# Redesigning a nanobody against an HPt domain-containing protein

Our target was an HPt domain-containing protein: MIYNLDKINEMAEGDMDFINSVISVFLDEVPQDLEGLEAALGQQNYEQVYQLAHKIKPNVDLLGMEQTRAVALQIETLGKNEANMNEIQAVFPVLKKDIHQVVSELKKDFNL

We began with this nanobody, numbered sequentially rather than by an antibody scheme: EVQLVESGGGLVQAGGSLRLSCVASGIGFRIYNAAWYRQPPGNERDWVATIIGPFKFYADSVKGRFTVSRDNAKNTLYLQMNSLEPEDTATYYCWDHEAEIWGQGTLVTVSS

Co-folded model of the target and the binder:
């Protein structure tokens, strides 16, 4: 299990509607943002790489995915600095794999 | 107050090896998600290797010859450089992703 709900539970303070809302937004938005990020890499579009990594980062952080957050942060910083596309391309597969895995786990764990 | 200090550079013959160290200092600071870059004479700073959690990534030009590692007990990042070539001649810098700080660099000169 690649995620945990510790941060979300602390914020929710027992509000299950809040927890379900966070999961729903993740499942609705993060896979699309990831696809956009991958396309931006193919186009060498640093602005979109920066913006989409910035958008993905807090979502994986909320799910306790600290290594995935660190990868997203690195992609964000490199995109912002418009530097080292080869480094971005090297680390991006970890982000993609982790997001695909967490989407699968969330769908299973929340019966979606 | 947080500092990164590289060491271990020097003059080495082609085919030789060197190990670079990057020691992190500062109260409460731990080097963890970090990278090595190098600046050849008269050129831009190029990515060499990145360590994020347990994951290690390398530029194509050094893959199979260089190894990045971290010793958490010593708060130290390493770059083991084997099979050195004259094109590896550069000032090598470590960079910490979370603190966004650079070291001062250590010069590596590879002679034929």
């Amino acid at each position: 299990m690649i995620y945990n709900l510790d941060k979300i539970n602390e914020m929710a303070e027992g509000d299950m509607d809040f927890i379900n809302s966070v999961i729903s937004v993740f499942l609705d938005e993060v896979p699309q943002d990831l696809e956009g990020l991958e396309a931006a890499l193919g186009q060498q579009n640093y602005e979109q790489v920066y913006q989409l990594a910035h958008k993905i980062k807090p979502n994986v952080d909320l799910l306790g995915m600290e290594q995935t957050r660190a990868v997203a942060l690195q992609i964000e910083t490199l995109g912002k600095n418009e530097a080292n596309m080869n480094e971005i391309q090297a680390v991006f597969p970890v982000l993609k794999k982790d997001i695909h895995q967490v989407v699968s786990e969330l769908k299973k764990d929340f019966n979606l | 107050e947080v500092q990164l200090v590289e060491s271990g550079g020097g003059l080495v013959q082609a085919g030789g090896s060197l190990r670079l160290s990057c020691v992190a200092s500062g109260i409460g600071f731990r080097i963890y998600n970090a990278a090595w870059y190098r600046q050849p004479p008269g050129n831009e700073r190029d990515w060499v290797a990145t360590i994020i959690g347990p994951f290690k990534f390398y530029a194509d030009s050094v893959k199979g010859r260089f190894t990045v590692s971290r010793d958490n007990a010593k708060n130290t990042l390493y770059l083991q450089m084997n099979s050195l070539e004259p094109e590896d001649t550069a000032t090598y810098y470590c960079w910490d992703h979370e603190a966004e700080i650079w070291g001062q660099g250590t010069l590596v000169t590879v002679s034929s």

Every structure and binding outcome you will meet here was predicted by computer, not measured.

## 1. T50Q/E98W

In the T50Q/E98W variant, the binder's predicted hold on the target was far weaker. Thr50, in CDR2, had hydrogen-bonded to the target's Glu87, and Glu98, in CDR3, had formed a salt bridge with its Arg69. Tryptophan cannot supply that negative charge, but with no reliable pose we could not divide the blame. The starting design remained the running best.

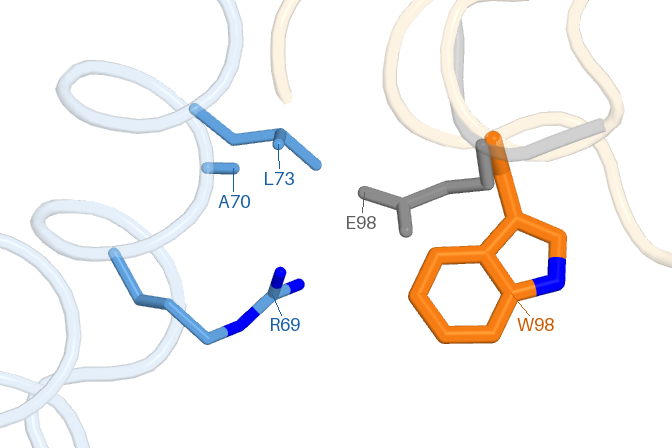
E98W laid onto the earlier pose near Arg69, Ala70 and Leu73, with the old side chain gray, the new one orange and target residues blue. The close-ups each come from a single predicted structure, whose polar contacts are dashed; the text goes by what most predictions agree on, which may be fewer bonds.

## 2. F55L

Once F55L was in the sequence, predicted affinity was much higher. In CDR2, Phe55 had rested against the target's Val94, whereas leucine reached both Val94 and Gln67. Its binder neighbors gave something up: Ile52 left the target's Ala70 and Gln74, and Pro54 eased off Gln67. Perhaps a smaller, branched side chain fitted between the helices better than a flat ring. We carried F55L forward.

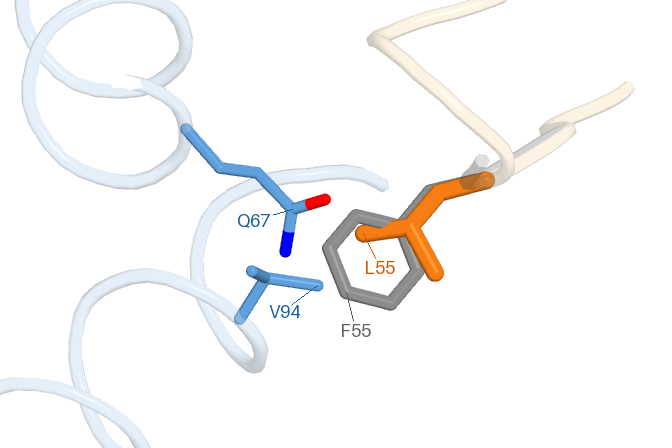
F55L beside the target's Gln67 and Val94.

## 3. H97A

Due to H97A, the modelled interaction was badly undermined, and we dropped the change. His97, in CDR3, had hydrogen-bonded to the target's backbone at Leu73 and Gln74, while lying against those residues and Thr77. Alanine's methyl group has neither the reach nor the polarity for that job, which may be why no dependable pose emerged.

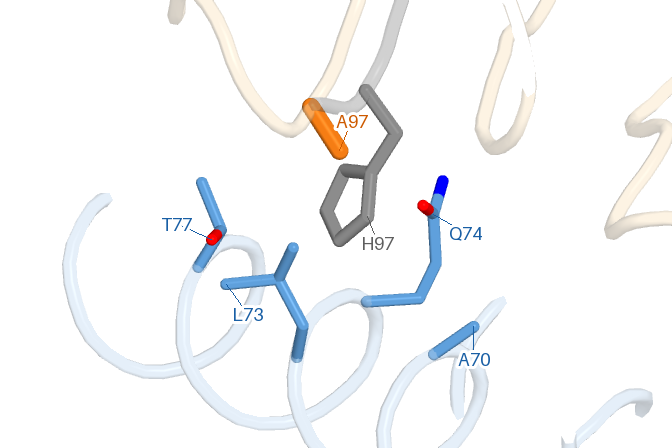
H97A with the target's Leu73, Gln74 and Thr77.

## 4. E98I

With E98I in the binder, the predicted verdict was much worse. Glutamate's salt bridge to the target's Arg69 gave way to an isoleucine that only grazed Leu73. The binder's Ile52 and His97 gained packing, but its Trp47 lost a hydrogen bond to the target's Glu87, and its Leu55 came off Val94. Extra packing apparently could not replace those losses, so Glu98 stayed.

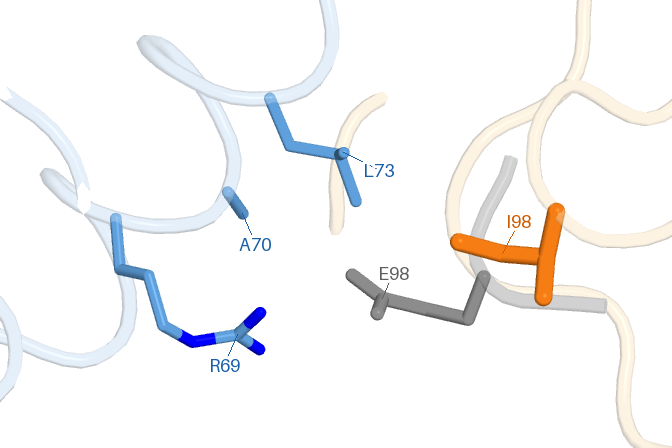
E98I near the target's Arg69, Ala70 and Leu73.

## 5. I52F

With I52F, the binder's computed affinity fell sharply. Ile52, in CDR2, had sat against the target's Val71, a natural pairing of branched hydrophobic groups. Phenylalanine is hydrophobic too, but its rigid ring may have been too large. The variant's placement was too uncertain to confirm that, and we kept isoleucine.

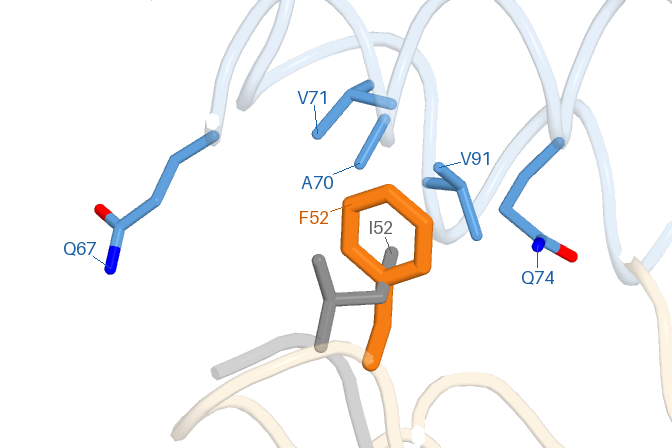
I52F among the target's Ala70, Val71 and Gln74.

## 6. F57Y

It seemed that F57Y, placed in the running best, was strongly unfavorable to predicted binding. Phe57, also in CDR2, had covered the target's Ala90, Val91 and Val94. Notice that tyrosine adds only a hydroxyl. That group may have lacked room or a partner on this nonpolar patch, though there was no trustworthy pose to inspect. Phe57 stayed.

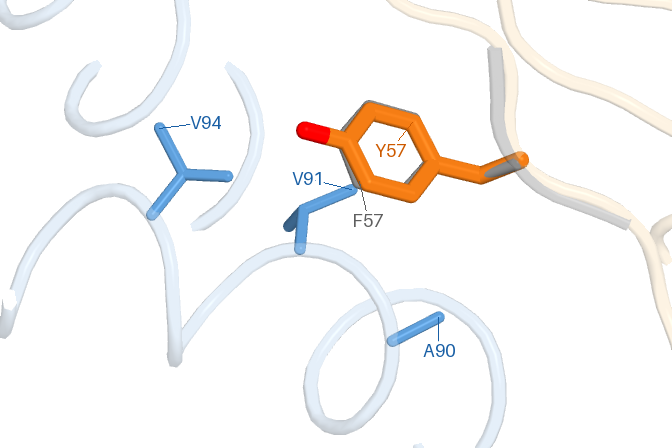
F57Y facing the target's Ala90, Val91 and Val94.

## 7. L55F/F57P

In the L55F/F57P variant, the modelled grip was far weaker, with no convincing pose. The first change undid step 2, removing the leucine that touched the target's Gln67 and Val94. The second replaced the ring over the target's hydrophobic patch with a small, backbone-constraining proline. Either could have hurt, and we kept neither.

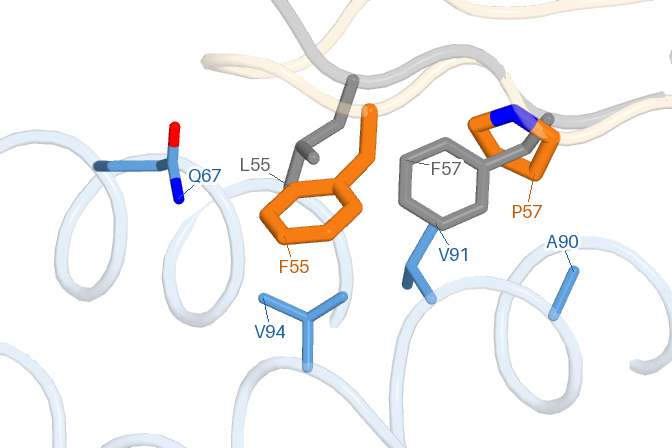
L55F/F57P laid onto the earlier pose by the target's Gln67, Ala90, Val91 and Val94.

## 8. T50L/L55F

Once T50L/L55F was in place, expected affinity was much lower. In the running best, Thr50 had hydrogen-bonded to the target's Gln74 and Glu87. Leucine merely leaned on Gln74, and the binder's Trp47 also lost its bond to Glu87. Phe55 kept the target's Val94 but not Gln67, while the binder's Ile52 and Pro54 recovered their original packing. Since reversing step 2 could itself explain a large drop, threonine's contribution remained uncertain. We discarded both changes.

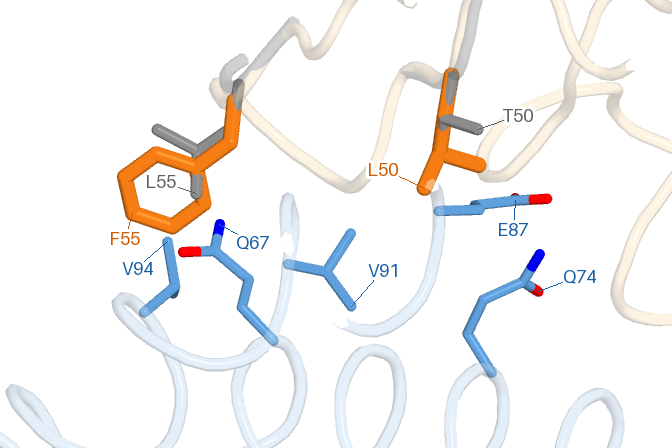
T50L/L55F with the target's Gln67, Gln74, Glu87 and Val94.

## 9. H97P

Due to H97P, the predicted interaction was undermined. Histidine's contacts along the target's Leu73, Gln74 and Thr77 vanished, and the binder took a different pose. There, Pro97 made a backbone hydrogen bond to the target's Lys7 and nestled against Met11. Losing a polar side chain may have loosened the original arrangement. The running best stood.

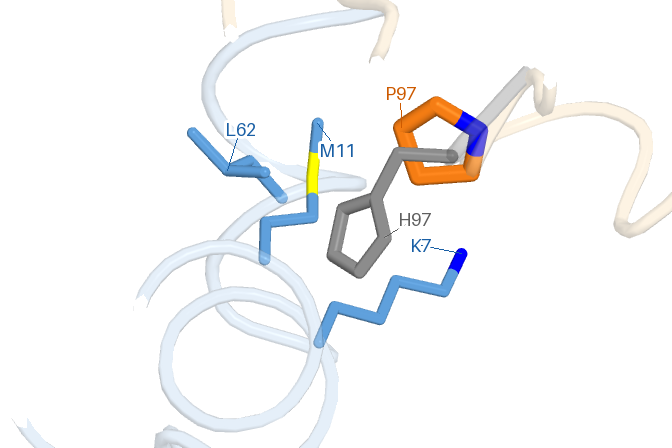
H97P near the target's Lys7, Met11 and Leu62, with the old binder laid onto the new pose.

## 10. P54Q

For P54Q, the computed verdict was improved binding. Pro54, in CDR2, had only brushed the target's Gln67, and glutamine made no consistent target contact, so the contacts did not explain the gain. Removing proline may have let the loop's backbone relax. P54Q joined F55L in the running best.

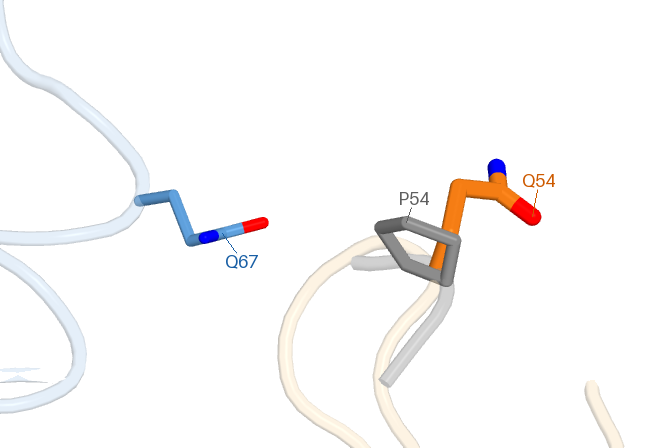
P54Q beside the target's Gln67.

## 11. H97A

With H97A, now on the Gln54 background, predicted affinity fell. Histidine's bonds to the target's backbone were gone, and alanine scarcely reached Gln74 and Thr77. The binder's Thr50 also lost its hydrogen bond to Gln74. In CDR1, Tyr32 and Asn33 moved onto the target's Ala70, with Asn33 bonding to its backbone, but this apparently did not compensate. We set the change aside.

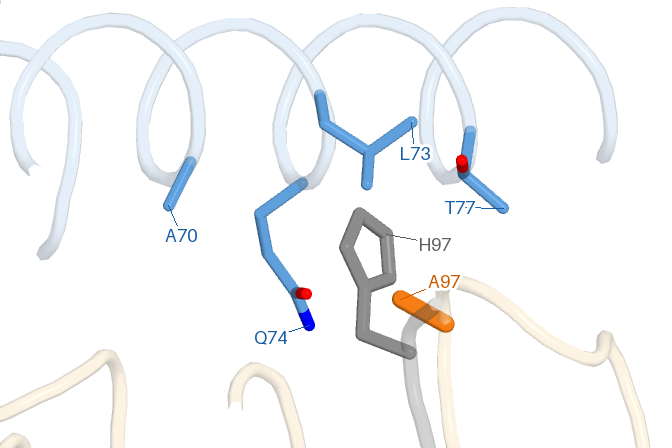
H97A against the target's Ala70, Leu73, Gln74 and Thr77.

## 12. N33S/H97S

N33S/H97S, placed in the running best, appeared favorable to modelled binding. Asn33 had lightly touched the target's Arg69 and Ala70, and Ser33 just grazed Ala70. Ser97 gave up histidine's packing and backbone bonds but, unlike alanine, hydrogen-bonded to the target's Gln74, while the binder's Thr50 lost its bond there. Meanwhile, the binder's Tyr32 settled across the target's Glu66, Gln67 and Ala70. The smaller side chains may have let it approach, though this step could not separate their effects. We carried both forward.

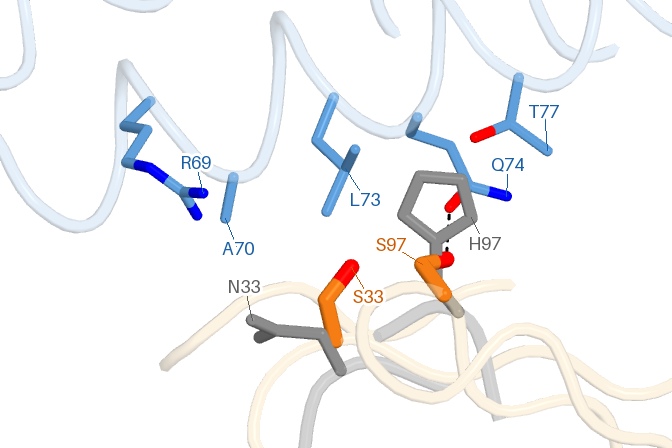
N33S/H97S with the target's Arg69, Ala70, Leu73, Gln74 and Thr77.

## 13. A35N/I52E

In the A35N/I52E variant, the predicted hold was far weaker, and no reliable pose appeared. Ala35, in CDR1, had just skimmed the target's Gln74 and Glu87, while Ile52 now lay on Ala70, Val71 and Gln74. Asparagine may have crowded the interface, or glutamate may have put a charge against nonpolar surface. We retained neither.

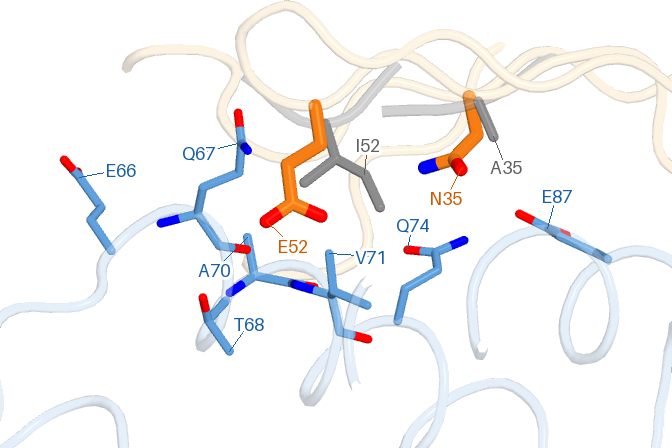
A35N/I52E laid onto the earlier pose near the target's Ala70, Val71, Gln74 and Glu87.

## 14. E98W

Once E98W went in alone, computed affinity was lower. The salt bridge to the target's Arg69 disappeared, and tryptophan made only glancing contact with Arg69 and Leu73. The binder's Tyr32 also slipped off the target's Glu66 and Gln67. Together with step 4, this suggested that charge mattered more here than hydrophobic bulk, and we kept Glu98.

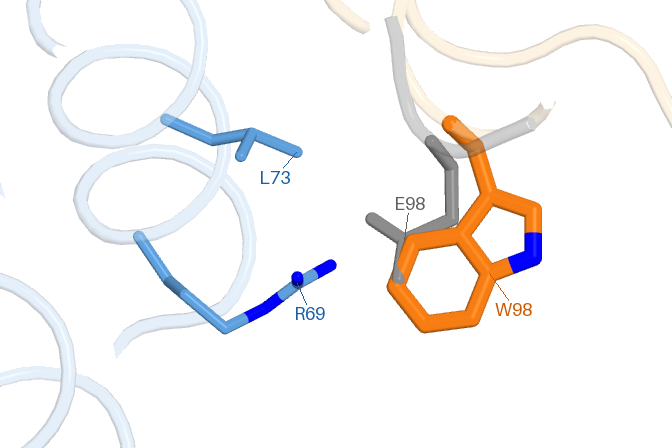
E98W beside the target's Arg69 and Leu73.

## 15. Q54S/S97H

Due to Q54S/S97H, the modelled interaction was severely undermined. Gln54 had by now acquired a backbone hydrogen bond to the target's Gln67, which serine kept and supplemented through its side chain. The binder's Trp47 regained its bond to the target's Glu87. The restored His97, however, only packed against the target's Gln74, where serine had hydrogen-bonded. That loss might have mattered, but the contacts did not readily explain so large a drop. Both changes were dropped.

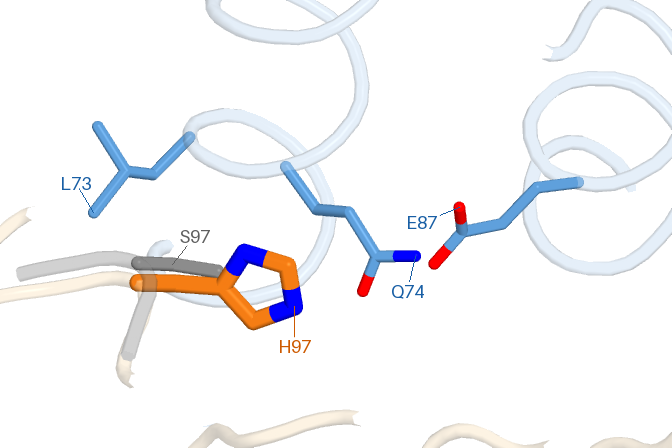
S97H with the target's Leu73, Gln74 and Glu87.

## 16. S33N

For S33N, the predicted verdict was much worse binding. Where serine had hardly touched the target's Ala70, asparagine pressed against it and hydrogen-bonded to its backbone and to Gln74. The binder's Thr50 gained packing on Gln74, and its Glu100 found a salt bridge with the target's Lys80. Yet the binder's Tyr32 lost the target's Glu66 and Gln67. This single reversal showed that Ser33 mattered on this background, perhaps by leaving tyrosine room to settle, so serine stayed.

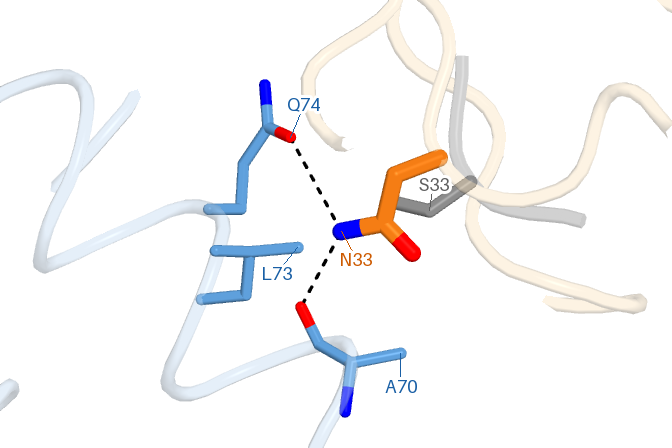
S33N near the target's Ala70, Leu73 and Gln74.

## 17. A35H/F57D

With A35H/F57D, expected affinity fell steeply, leaving no credible pose. Histidine added bulk where Ala35 had lightly touched the target's Gln74 and Glu87. Aspartate replaced the ring covering the target's Ala90, Val91 and Val94 with a short, charged group. Either was a plausible cause, and neither was kept.

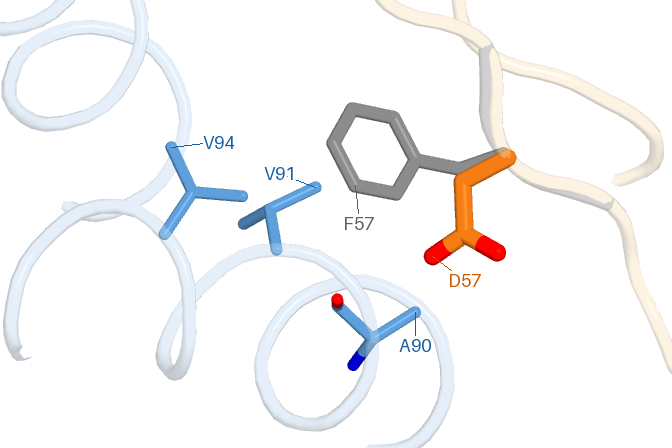
F57D laid onto the earlier pose over the target's Ala90, Val91 and Val94.

## What the target wanted from a binder

The best design came from step 12. It carried N33S/P54Q/F55L/H97S, had a confidently modelled interface, and was predicted to bind far better than the start.

Its sequence was: EVQLVESGGGLVQAGGSLRLSCVASGIGFRIYSAAWYRQPPGNERDWVATIIGQLKFYADSVKGRFTVSRDNAKNTLYLQMNSLEPEDTATYYCWDSEAEIWGQGTLVTVSS

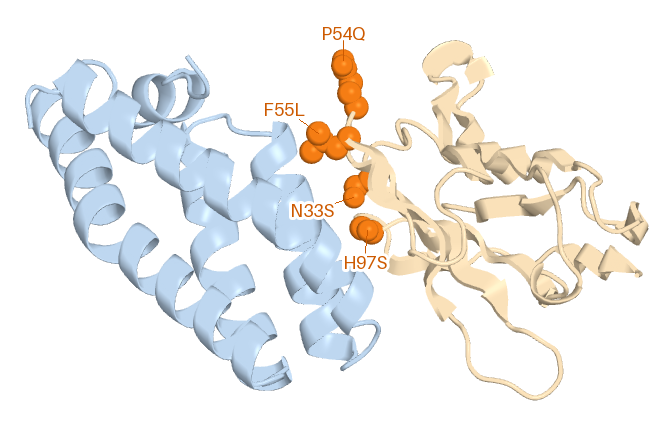
The final complex, with the target pale blue, the binder pale orange and side chains that differ from the start shown as orange spheres.

So what should you take away? The predictions favored well-fitted hydrophobic side chains in CDR2: Ile52 on the target's Ala70, Val71 and Gln74, Leu55 on its Gln67 and Val94, and Phe57 on its Ala90, Val91 and Val94. They also preferred glutamine to proline at binder position 54.

Around that core, they favored a negative charge at binder position 98, facing the target's Arg69, and a hydrogen-bonding side chain at 97, near its Gln74. Serine served at 97 alongside a small Ser33, with the binder's Tyr32 lying across the target's Glu66, Gln67 and Ala70. The binder's Tyr37 and Thr50 bonded to the target's Glu87, its Trp47 packed around that residue, and its Trp95 rested on Thr77, though none of these four was tested alone.

The predictions argued against aromatic rings at binder positions 52 and 55, a hydroxyl on the ring at 57, alanine or proline at 97, and hydrophobic replacements at 98. Enlarging position 35 fared poorly too, but only in paired changes. Above all, they favored overall fit, since added hydrogen bonds did not reliably raise predicted affinity.